The target was a DUF4145 domain-containing protein.

Target sequence: MGKFPDWEWWPQVGVSREFEDVPSHISDAASEAHRCFSIQAYRGATALARAVIEASAKEVGITKGVLHKKIEDMEKAGHVRAHIREAAHEVRHLGNEVAHGDFVEPVAKDEAEEALALMAEVLQEVFQSPARVRRVRDKREAKAAARAT

Starting binder sequence: MDIEKLKEIKEEIEEIISKGLDEESSKEVSRLLKELIQIGWKNVTEEQREEFIEIVLDNIDTLNQLIILKQAPLLKGLASDFMDNIIDILEKQ

Predicted complex (target, then binder):
């Protein structure tokens, strides 16, 4: 089959992802998690993904207790549906893998990839989807107001 | 007394993070967080030990990674919440 370039000679350049409608301090960290992933810094990527979930809880006013409780409280307060609560818990688990014995176990690529994907789903639920709904509603209401004049 | 010391350490940590992190200030944040945890541990009751340990174990790896990455915006918020959780345990006495 066709050859891909030998990536060993390819300069390693971090590749980020943009997160519109997410508060900048959170979106910057989520983009950094993708940059970490792109340079094979998988533990950094998963740690940032977990931190992004916790910062999202804080952003919506949930600041008390351990992350497990914060994630439960996000669903109870209506910020995430049950499926997204479950996604947030998986990010919590993947980012909370600690040393076994006297070593920190390496984070596998597929684990980091899943953590980033699930993090993105949480950000979409907490921030991006509500922002999109608000924009659609505001446009509809502005049209209605304009017709009434 | 010891709650007031914890609050003083919290304010110092928050001030350091607010100025941005470099190699030296990151080490100072780590040292102060360790001191805060040690003082908290000395002051929890036997009944509070499980809750204290859970909060520390839940947070310490994430905070350490944010310090290593010099992620000041997230660190400020998450460290503040962590420290408040510790102080809240002691205030329940």
């Amino acid at each position: 089959m066709g050859k891909f370039p030998d990536w060993e000679w390819w300069p390693q350049v971090g590749v980020s992802r943009e997160f519109e409608d997410v508060p900048s301090h959170i979106s910057d960290a989520a983009s950094e998690a993708h940059r970490c992933f792109s340079i094979q810094a998988y533990r950094g990527a998963t740690a940032l993904a977990r931190a992004v979930i916790e910062a999202s809880a804080k952003e919506v006013g949930i600041t008390k207790g351990v992350l497990h409780k914060k994630i439960e409280d996000m669903e109870k307060a209506g910020h995430v549906r049950a499926h997204i609560r479950e996604a947030a818990h998986e990010v919590r688990h993947l980012g909370n893998e600690v040393a076994h014995g006297d070593f920190v176990e390496p984070v596998a690529k597929d684990e980091a990839e899943e953590a980033l994907a699930l993090m993105a789903e949480v950000l979409q639920e907490v921030f991006q989807s509500p922002a999109r709904v608000r924009r659609v509603r505001d446009k509809r209401e502005a049209k209605a107001a304009a017709r009434a004049t | 007394m010891d709650i007031e010391k914890l609050k003083e350490i919290k304010e110092e940590i928050e001030e350091i993070i607010s100025k941005g992190l470099d190699e030296e200030s990151s080490k100072e944040v780590s040292r102060l967080l360790k001191e805060l945890i040690q003082i908290g541990w000395k002051n929890v009751t036997e009944e509070q030990r499980e809750e204290f340990i859970e909060i520390v174990l839940d947070n310490i790896d994430t905070l350490n990674q944010l310090i290593i990455l010099k992620q000041a915006p997230l660190l400020k918020g998450l460290a503040s919440d962590f420290m408040d959780n510790i102080i809240d345990i002691l205030e329940k006495q």

All structures and binding outcomes described here were computed, not measured.

The first mutant changed binder asparagine 85 to glutamine, and its predicted complex appeared far less stable than that of the starting design. Asn85, on helix 4, had only grazed the target loop at Thr63, Lys64 and Gly65, and with glutamine the binder could not be placed reliably on the target. Glutamine carries the same amide one carbon farther out, so the result suggested that reach mattered beside this loop, even where contact looked slight. The starting design remained the running best.

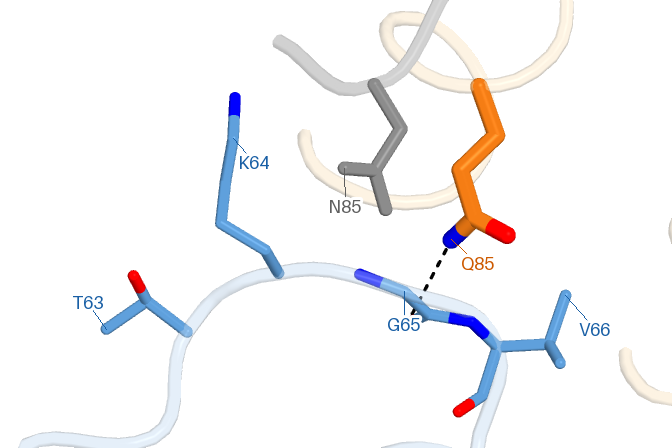
Binder asparagine 85 to glutamine, with the old side chain in gray, the new one in orange, and target Thr63, Lys64, Gly65 and Val66 in blue. These views use one predicted model apiece and draw its polar contacts as dashes; the text counts only contacts that most of the models share.

Swapping binder leucine 57 to isoleucine was predicted to leave an about equally good binder. Leu57, on helix 3, had just brushed target Asn96, and Ile57 made no lasting contact with the target. The position probably contributed too little for a change in hydrophobic shape to matter, and the swap was not kept.

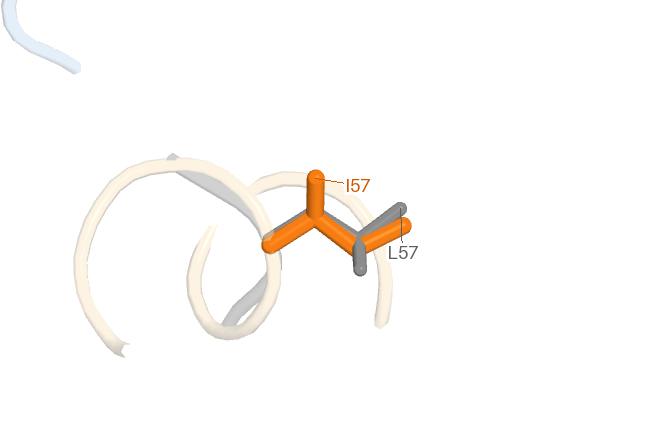
Binder leucine 57 to isoleucine, with no target residue near enough to be drawn.

After the swap of binder aspartate 81 to glutamate, predicted binding was sharply reduced. Asp81, on helix 4, had rested against target Lys58 and Thr63 and formed a salt bridge, a pairing of opposite charges, with that lysine. The mutant had no dependable bound arrangement. Since glutamate preserves the charge, its extra length was the likely problem, perhaps carrying the acid past the spot where it paired well. Asp81 stayed.

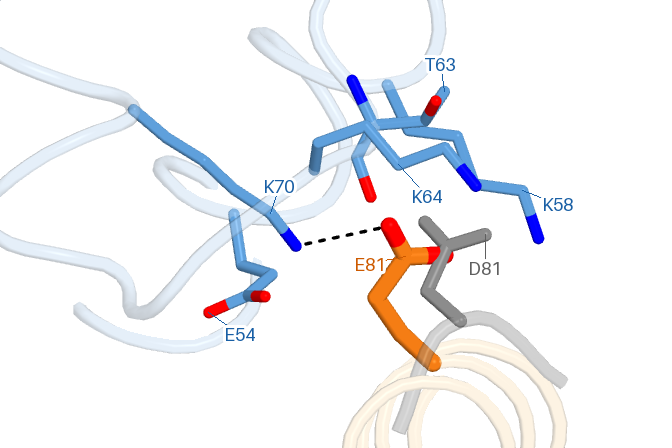
Binder aspartate 81 to glutamate, shown with target Glu54, Lys58, Thr63, Lys64 and Lys70.

Computed affinity following binder aspartate 58 to leucine was roughly maintained relative to the running best. From helix 3, Asp58 had formed a salt bridge with target Arg50, leaned on Val66 and hydrogen-bonded to the backbone of Leu67, but it also lay near the like charge of target Glu54. Leu58 retained only a backbone hydrogen bond with target Arg50.

Elsewhere, binder Asp61 gained a salt bridge with target Arg43, and binder Asp81 gained one with target Lys70 while coming close to target Glu54. The binder's own Glu54 lost its contact with target Val66. These gains and losses may have cancelled, and the swap was not carried forward.

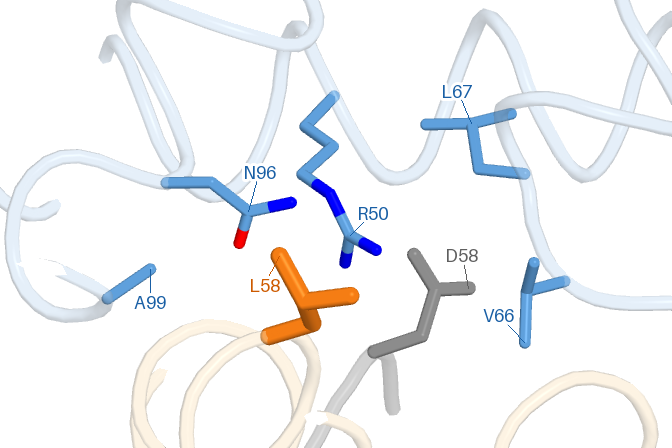
Binder aspartate 58 to leucine, shown with target Arg50, Val66, Leu67, Asn96 and Ala99.

With glutamine 71 to glutamate, the binder was expected to hold the target less avidly. Gln71, in the loop between binder helices 3 and 4, had hydrogen-bonded to target Glu32, whereas the mutant's placement was uncertain. An amide can donate a hydrogen bond to a carboxylate, but a charged glutamate cannot, and it would probably be repelled as well. The running best kept Gln71.

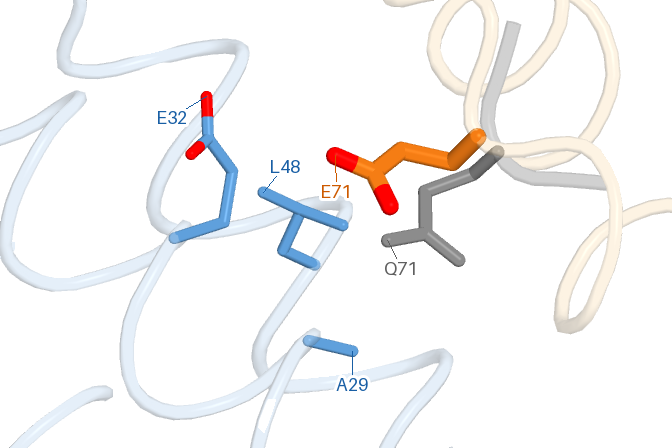
Binder glutamine 71 to glutamate, shown with target Ala29, Glu32 and Leu48.

The next mutant tried binder glutamate 54 to lysine, and modelled binding dropped. This helix 3 glutamate had lain against target Val66, and no trustworthy complex emerged with lysine. That contact alone did not explain the loss, although reversing the charge near a lysine-bearing target loop might have been unfavorable. The swap was discarded.

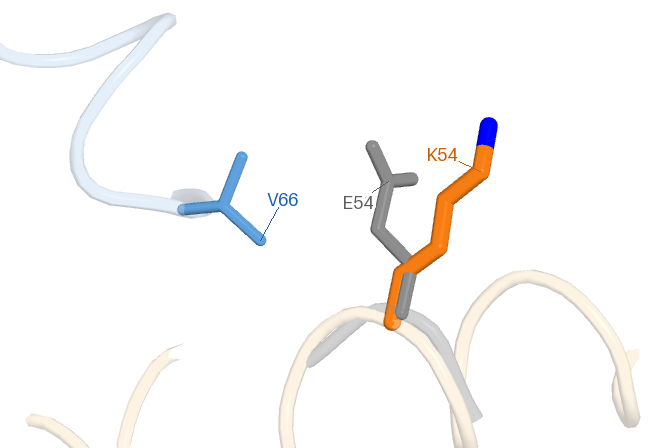
Binder glutamate 54 to lysine, shown with target Val66.

Carrying binder glutamine 71 to tyrosine, the predicted complex appeared far less stable than the running best. The loop glutamine's hydrogen bond to target Glu32 was again at stake, and again the mutant had no well-defined position on the target. Tyrosine can donate a hydrogen bond, but from the far end of a bulky, rigid ring. Together with the glutamate mutant, this suggested that the site favored a modestly sized donor, and Gln71 was retained.

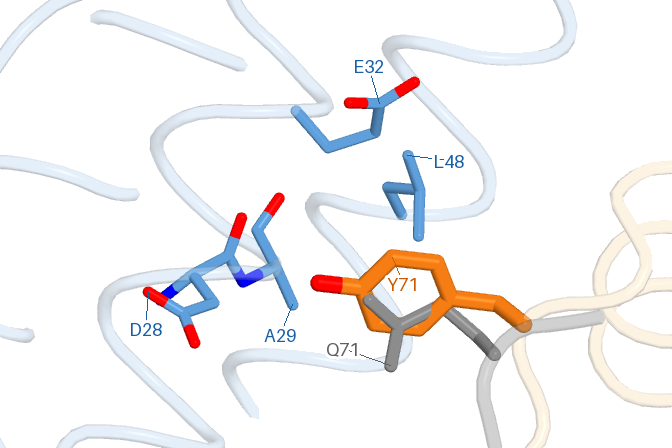
Binder glutamine 71 to tyrosine, shown with target Asp28, Ala29, Glu32 and Leu48.

Swapping binder glycine 77 to aspartate gave a stronger predicted binder. Lacking a side chain, Gly77 on helix 4 had scarcely reached target Lys58. Asp77 settled against that lysine and hydrogen-bonded to target His25. Nearby, binder Leu78 gained contact with target Ala55, and binder Asp81 added a salt bridge with target Lys70. The benefit plausibly came from putting an acid into unused space beside suitable partners, and replacing a flexible glycine may also have steadied the helix. This mutant became the running best.

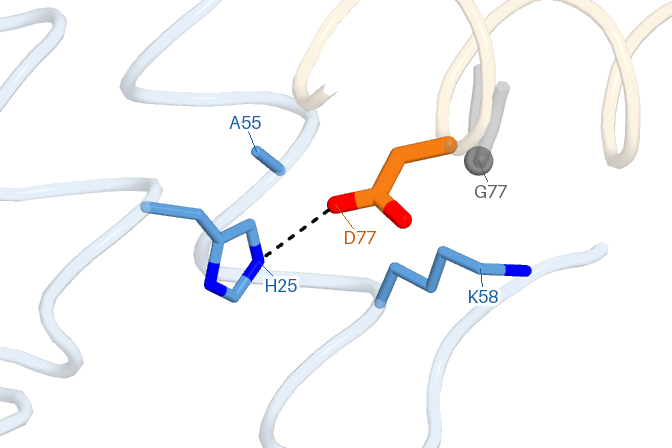
Binder glycine 77 to aspartate, shown with target His25, Ala55 and Lys58.

After binder leucine 78 to isoleucine, predicted binding was greatly improved. Leu78, on helix 4, had sat against target Ala51, Glu54 and Ala55. Ile78 kept the contacts with Ala51 and Glu54 but not Ala55, and binder Thr62 lost its packing against target Ala51. The contacts therefore did not explain the gain. Isoleucine branches closer to the backbone than leucine, and that shape may simply have fitted the target helix better. Ile78 joined Asp77 in the running best.

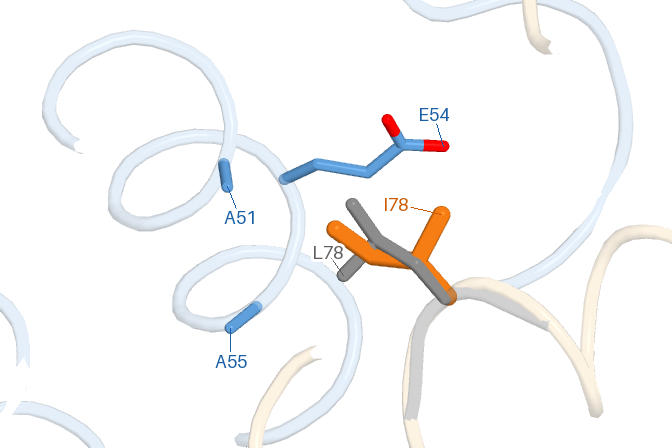
Binder leucine 78 to isoleucine, shown with target Ala51, Glu54 and Ala55.

Following binder isoleucine 55 to leucine, computed affinity increased over the running best. Ile55, on helix 3, had skimmed target Val66, and Leu55 made only glancing contact with target Gly65 and Val66. The clearer change was on helix 4, where binder Asn85 gained a hydrogen bond to the backbone of target Thr63 and came to rest against Lys64. The swap may thus have acted indirectly, seating the binder more snugly along the target loop. Leu55 was carried forward.

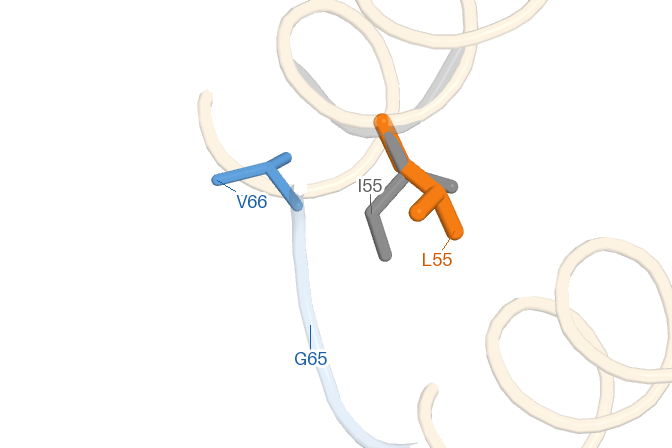
Binder isoleucine 55 to leucine, shown with target Gly65 and Val66.

With asparagine 85 to histidine, the binder was predicted to bind far less avidly. By now, binder Asn85 was hydrogen-bonded to the backbone of target Thr63 and Gly65 and in contact with Lys64. The histidine mutant yielded no reliable bound structure. Backbone partners demand precise distances and angles, which a ring might struggle to meet. As with glutamine earlier, a side chain larger than asparagine seemed poorly suited to this loop, and Asn85 stayed.

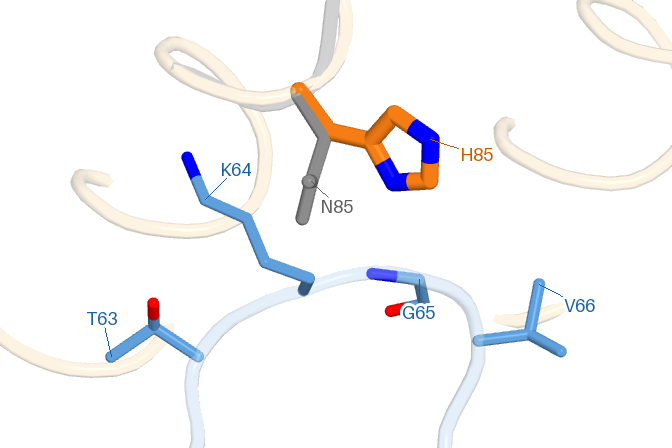
Binder asparagine 85 to histidine, laid onto the earlier design's pose beside target Thr63, Lys64, Gly65 and Val66.

Another mutant tried binder asparagine 59 to serine, and modelled binding rose. Asn59, on helix 3, had lightly touched target Glu54, while Ser59 had no persistent target contact. No new interaction accounted for the improvement, though a smaller side chain might have eased crowding or left the target's acid better exposed to water. Ser59 was added to the running best.

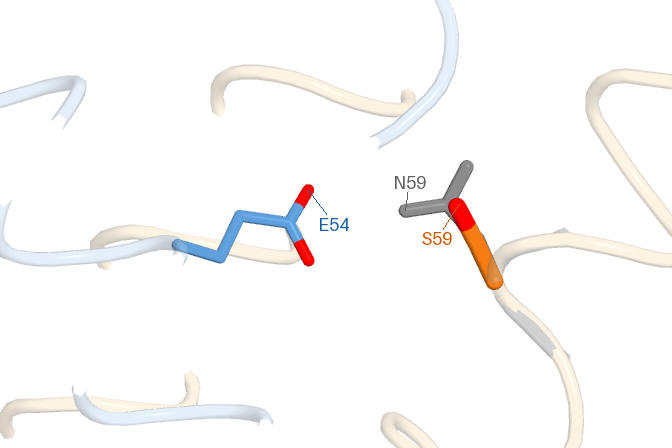
Binder asparagine 59 to serine, shown with target Glu54.

Carrying binder isoleucine 78 to serine, the computed complex appeared much less stable than the running best. Ser78 hydrogen-bonded to target Glu54 but gave up the isoleucine's packing against that residue and Ala51. Binder Asp58 lost its salt bridge and backbone hydrogen bond with target Arg50, binder Glu54 left target Val66, and binder Asp81 came near the like charge of target Glu54. New salt bridges from binder Asp61 to target Arg43 and Arg50 apparently could not compensate. Read alongside leucine and isoleucine, serine suggested that position 78 needed hydrophobic bulk of a particular shape. Ile78 was kept.

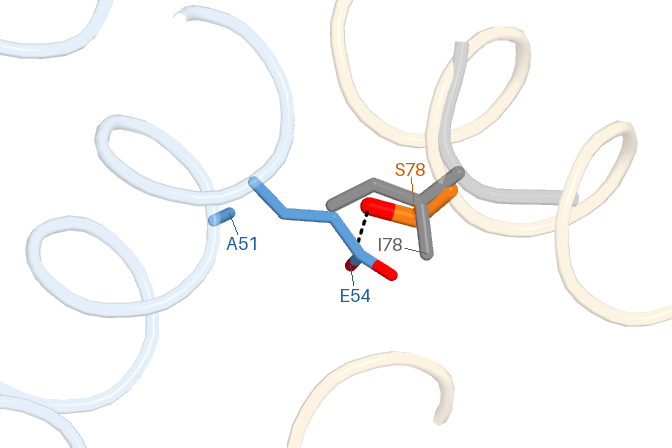
Binder isoleucine 78 to serine, shown with target Ala51 and Glu54.

Swapping binder leucine 74 to arginine left a far weaker predicted binder. Leu74, on helix 4, had nestled among target His25, Ala29, Ala51, Val52 and Ala55, and with arginine no convincing placement was found. This largely nonpolar patch probably could not house a long, charged side chain or repay the cost of stripping away its water. The running best was unchanged.

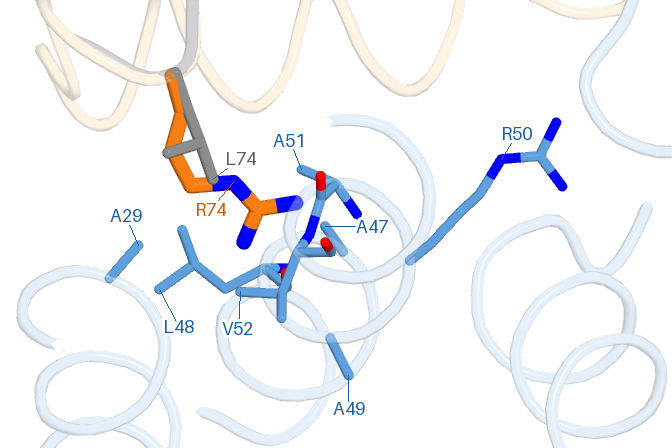
Binder leucine 74 to arginine, laid onto the earlier design's pose among target residues including Ala29, Leu48, Ala51 and Val52.

After binder leucine 74 to isoleucine, predicted binding was essentially unchanged. Ile74 still met target Ala29, Ala51, Val52 and Ala55, though no longer His25. Binder Gln71 traded its hydrogen bond with target Glu32 for simple packing, binder Ile78 reached target Ala55, and binder Asp81 drew near the negative charge of target Glu54. The patch seemed to accept either hydrophobic shape, even though the same swap had mattered greatly at position 78. Leu74 was retained.

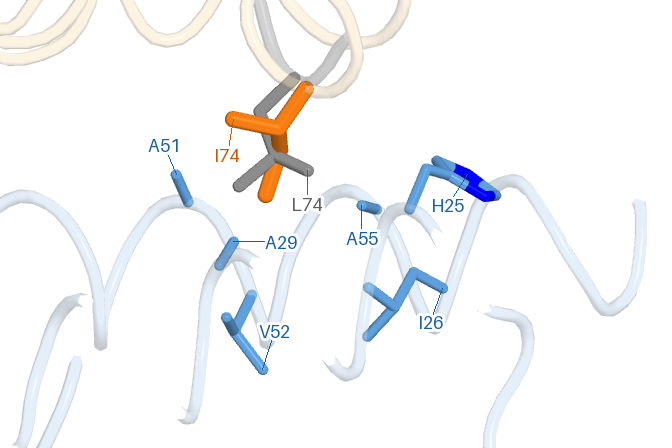
Binder leucine 74 to isoleucine, shown with target His25, Ile26, Ala29, Ala51, Val52 and Ala55.

The best design overall combined glycine 77 to aspartate, leucine 78 to isoleucine, isoleucine 55 to leucine and asparagine 59 to serine. It was predicted to bind far better than the starting design, and its interface was modelled with confidence.

Final binder sequence: MDIEKLKEIKEEIEEIISKGLDEESSKEVSRLLKELIQIGWKNVTEEQREEFIELVLDSIDTLNQLIILKQAPLLKDIASDFMDNIIDILEKQ

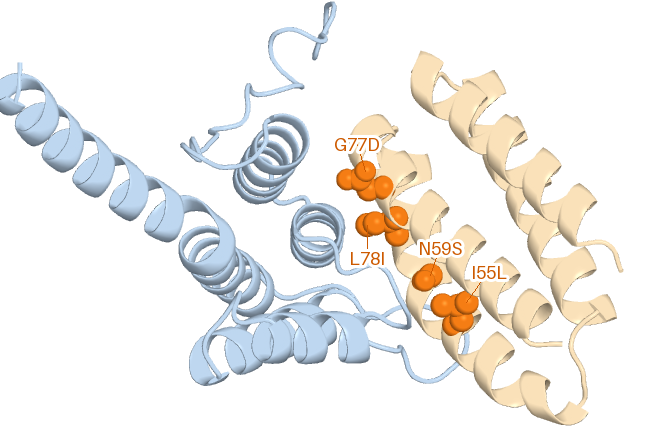
The whole final complex, with the target in pale blue, the binder in pale orange, and the side chains that differ from the start as orange spheres.

Against this target, the predictions favored a hydrophobic core laid over the alanine-rich helical surface around target Ala29, Ala51, Val52 and Ala55. Binder position 74 took leucine or isoleucine, while position 78 strongly preferred isoleucine among the residues tried. On helix 3, binder Thr62, Gln65, Leu66 and Leu69 covered target Ala47, Leu48, Arg50 and Ala51, although their preferences went untested.

Around that core, the predictions favored polar side chains of well-matched length. These were binder Gln71 for target Glu32, Asp77 for target His25 and Lys58, Asp81 for target Lys58 and Lys70, and Asn85 for the backbone of the target loop. Binder Asp88, never varied, paired with target Lys64. Binder Asp58 paired with target Arg50 but could give way to leucine at little predicted cost. At the margins, leucine at binder position 55 and serine at 59 were favored despite little direct contact.

The changes to avoid, by these predictions, were arginine or serine in the core at binder positions 74 and 78 respectively, larger side chains at 81 and 85, an acid or a bulky ring at 71, and lysine at 54.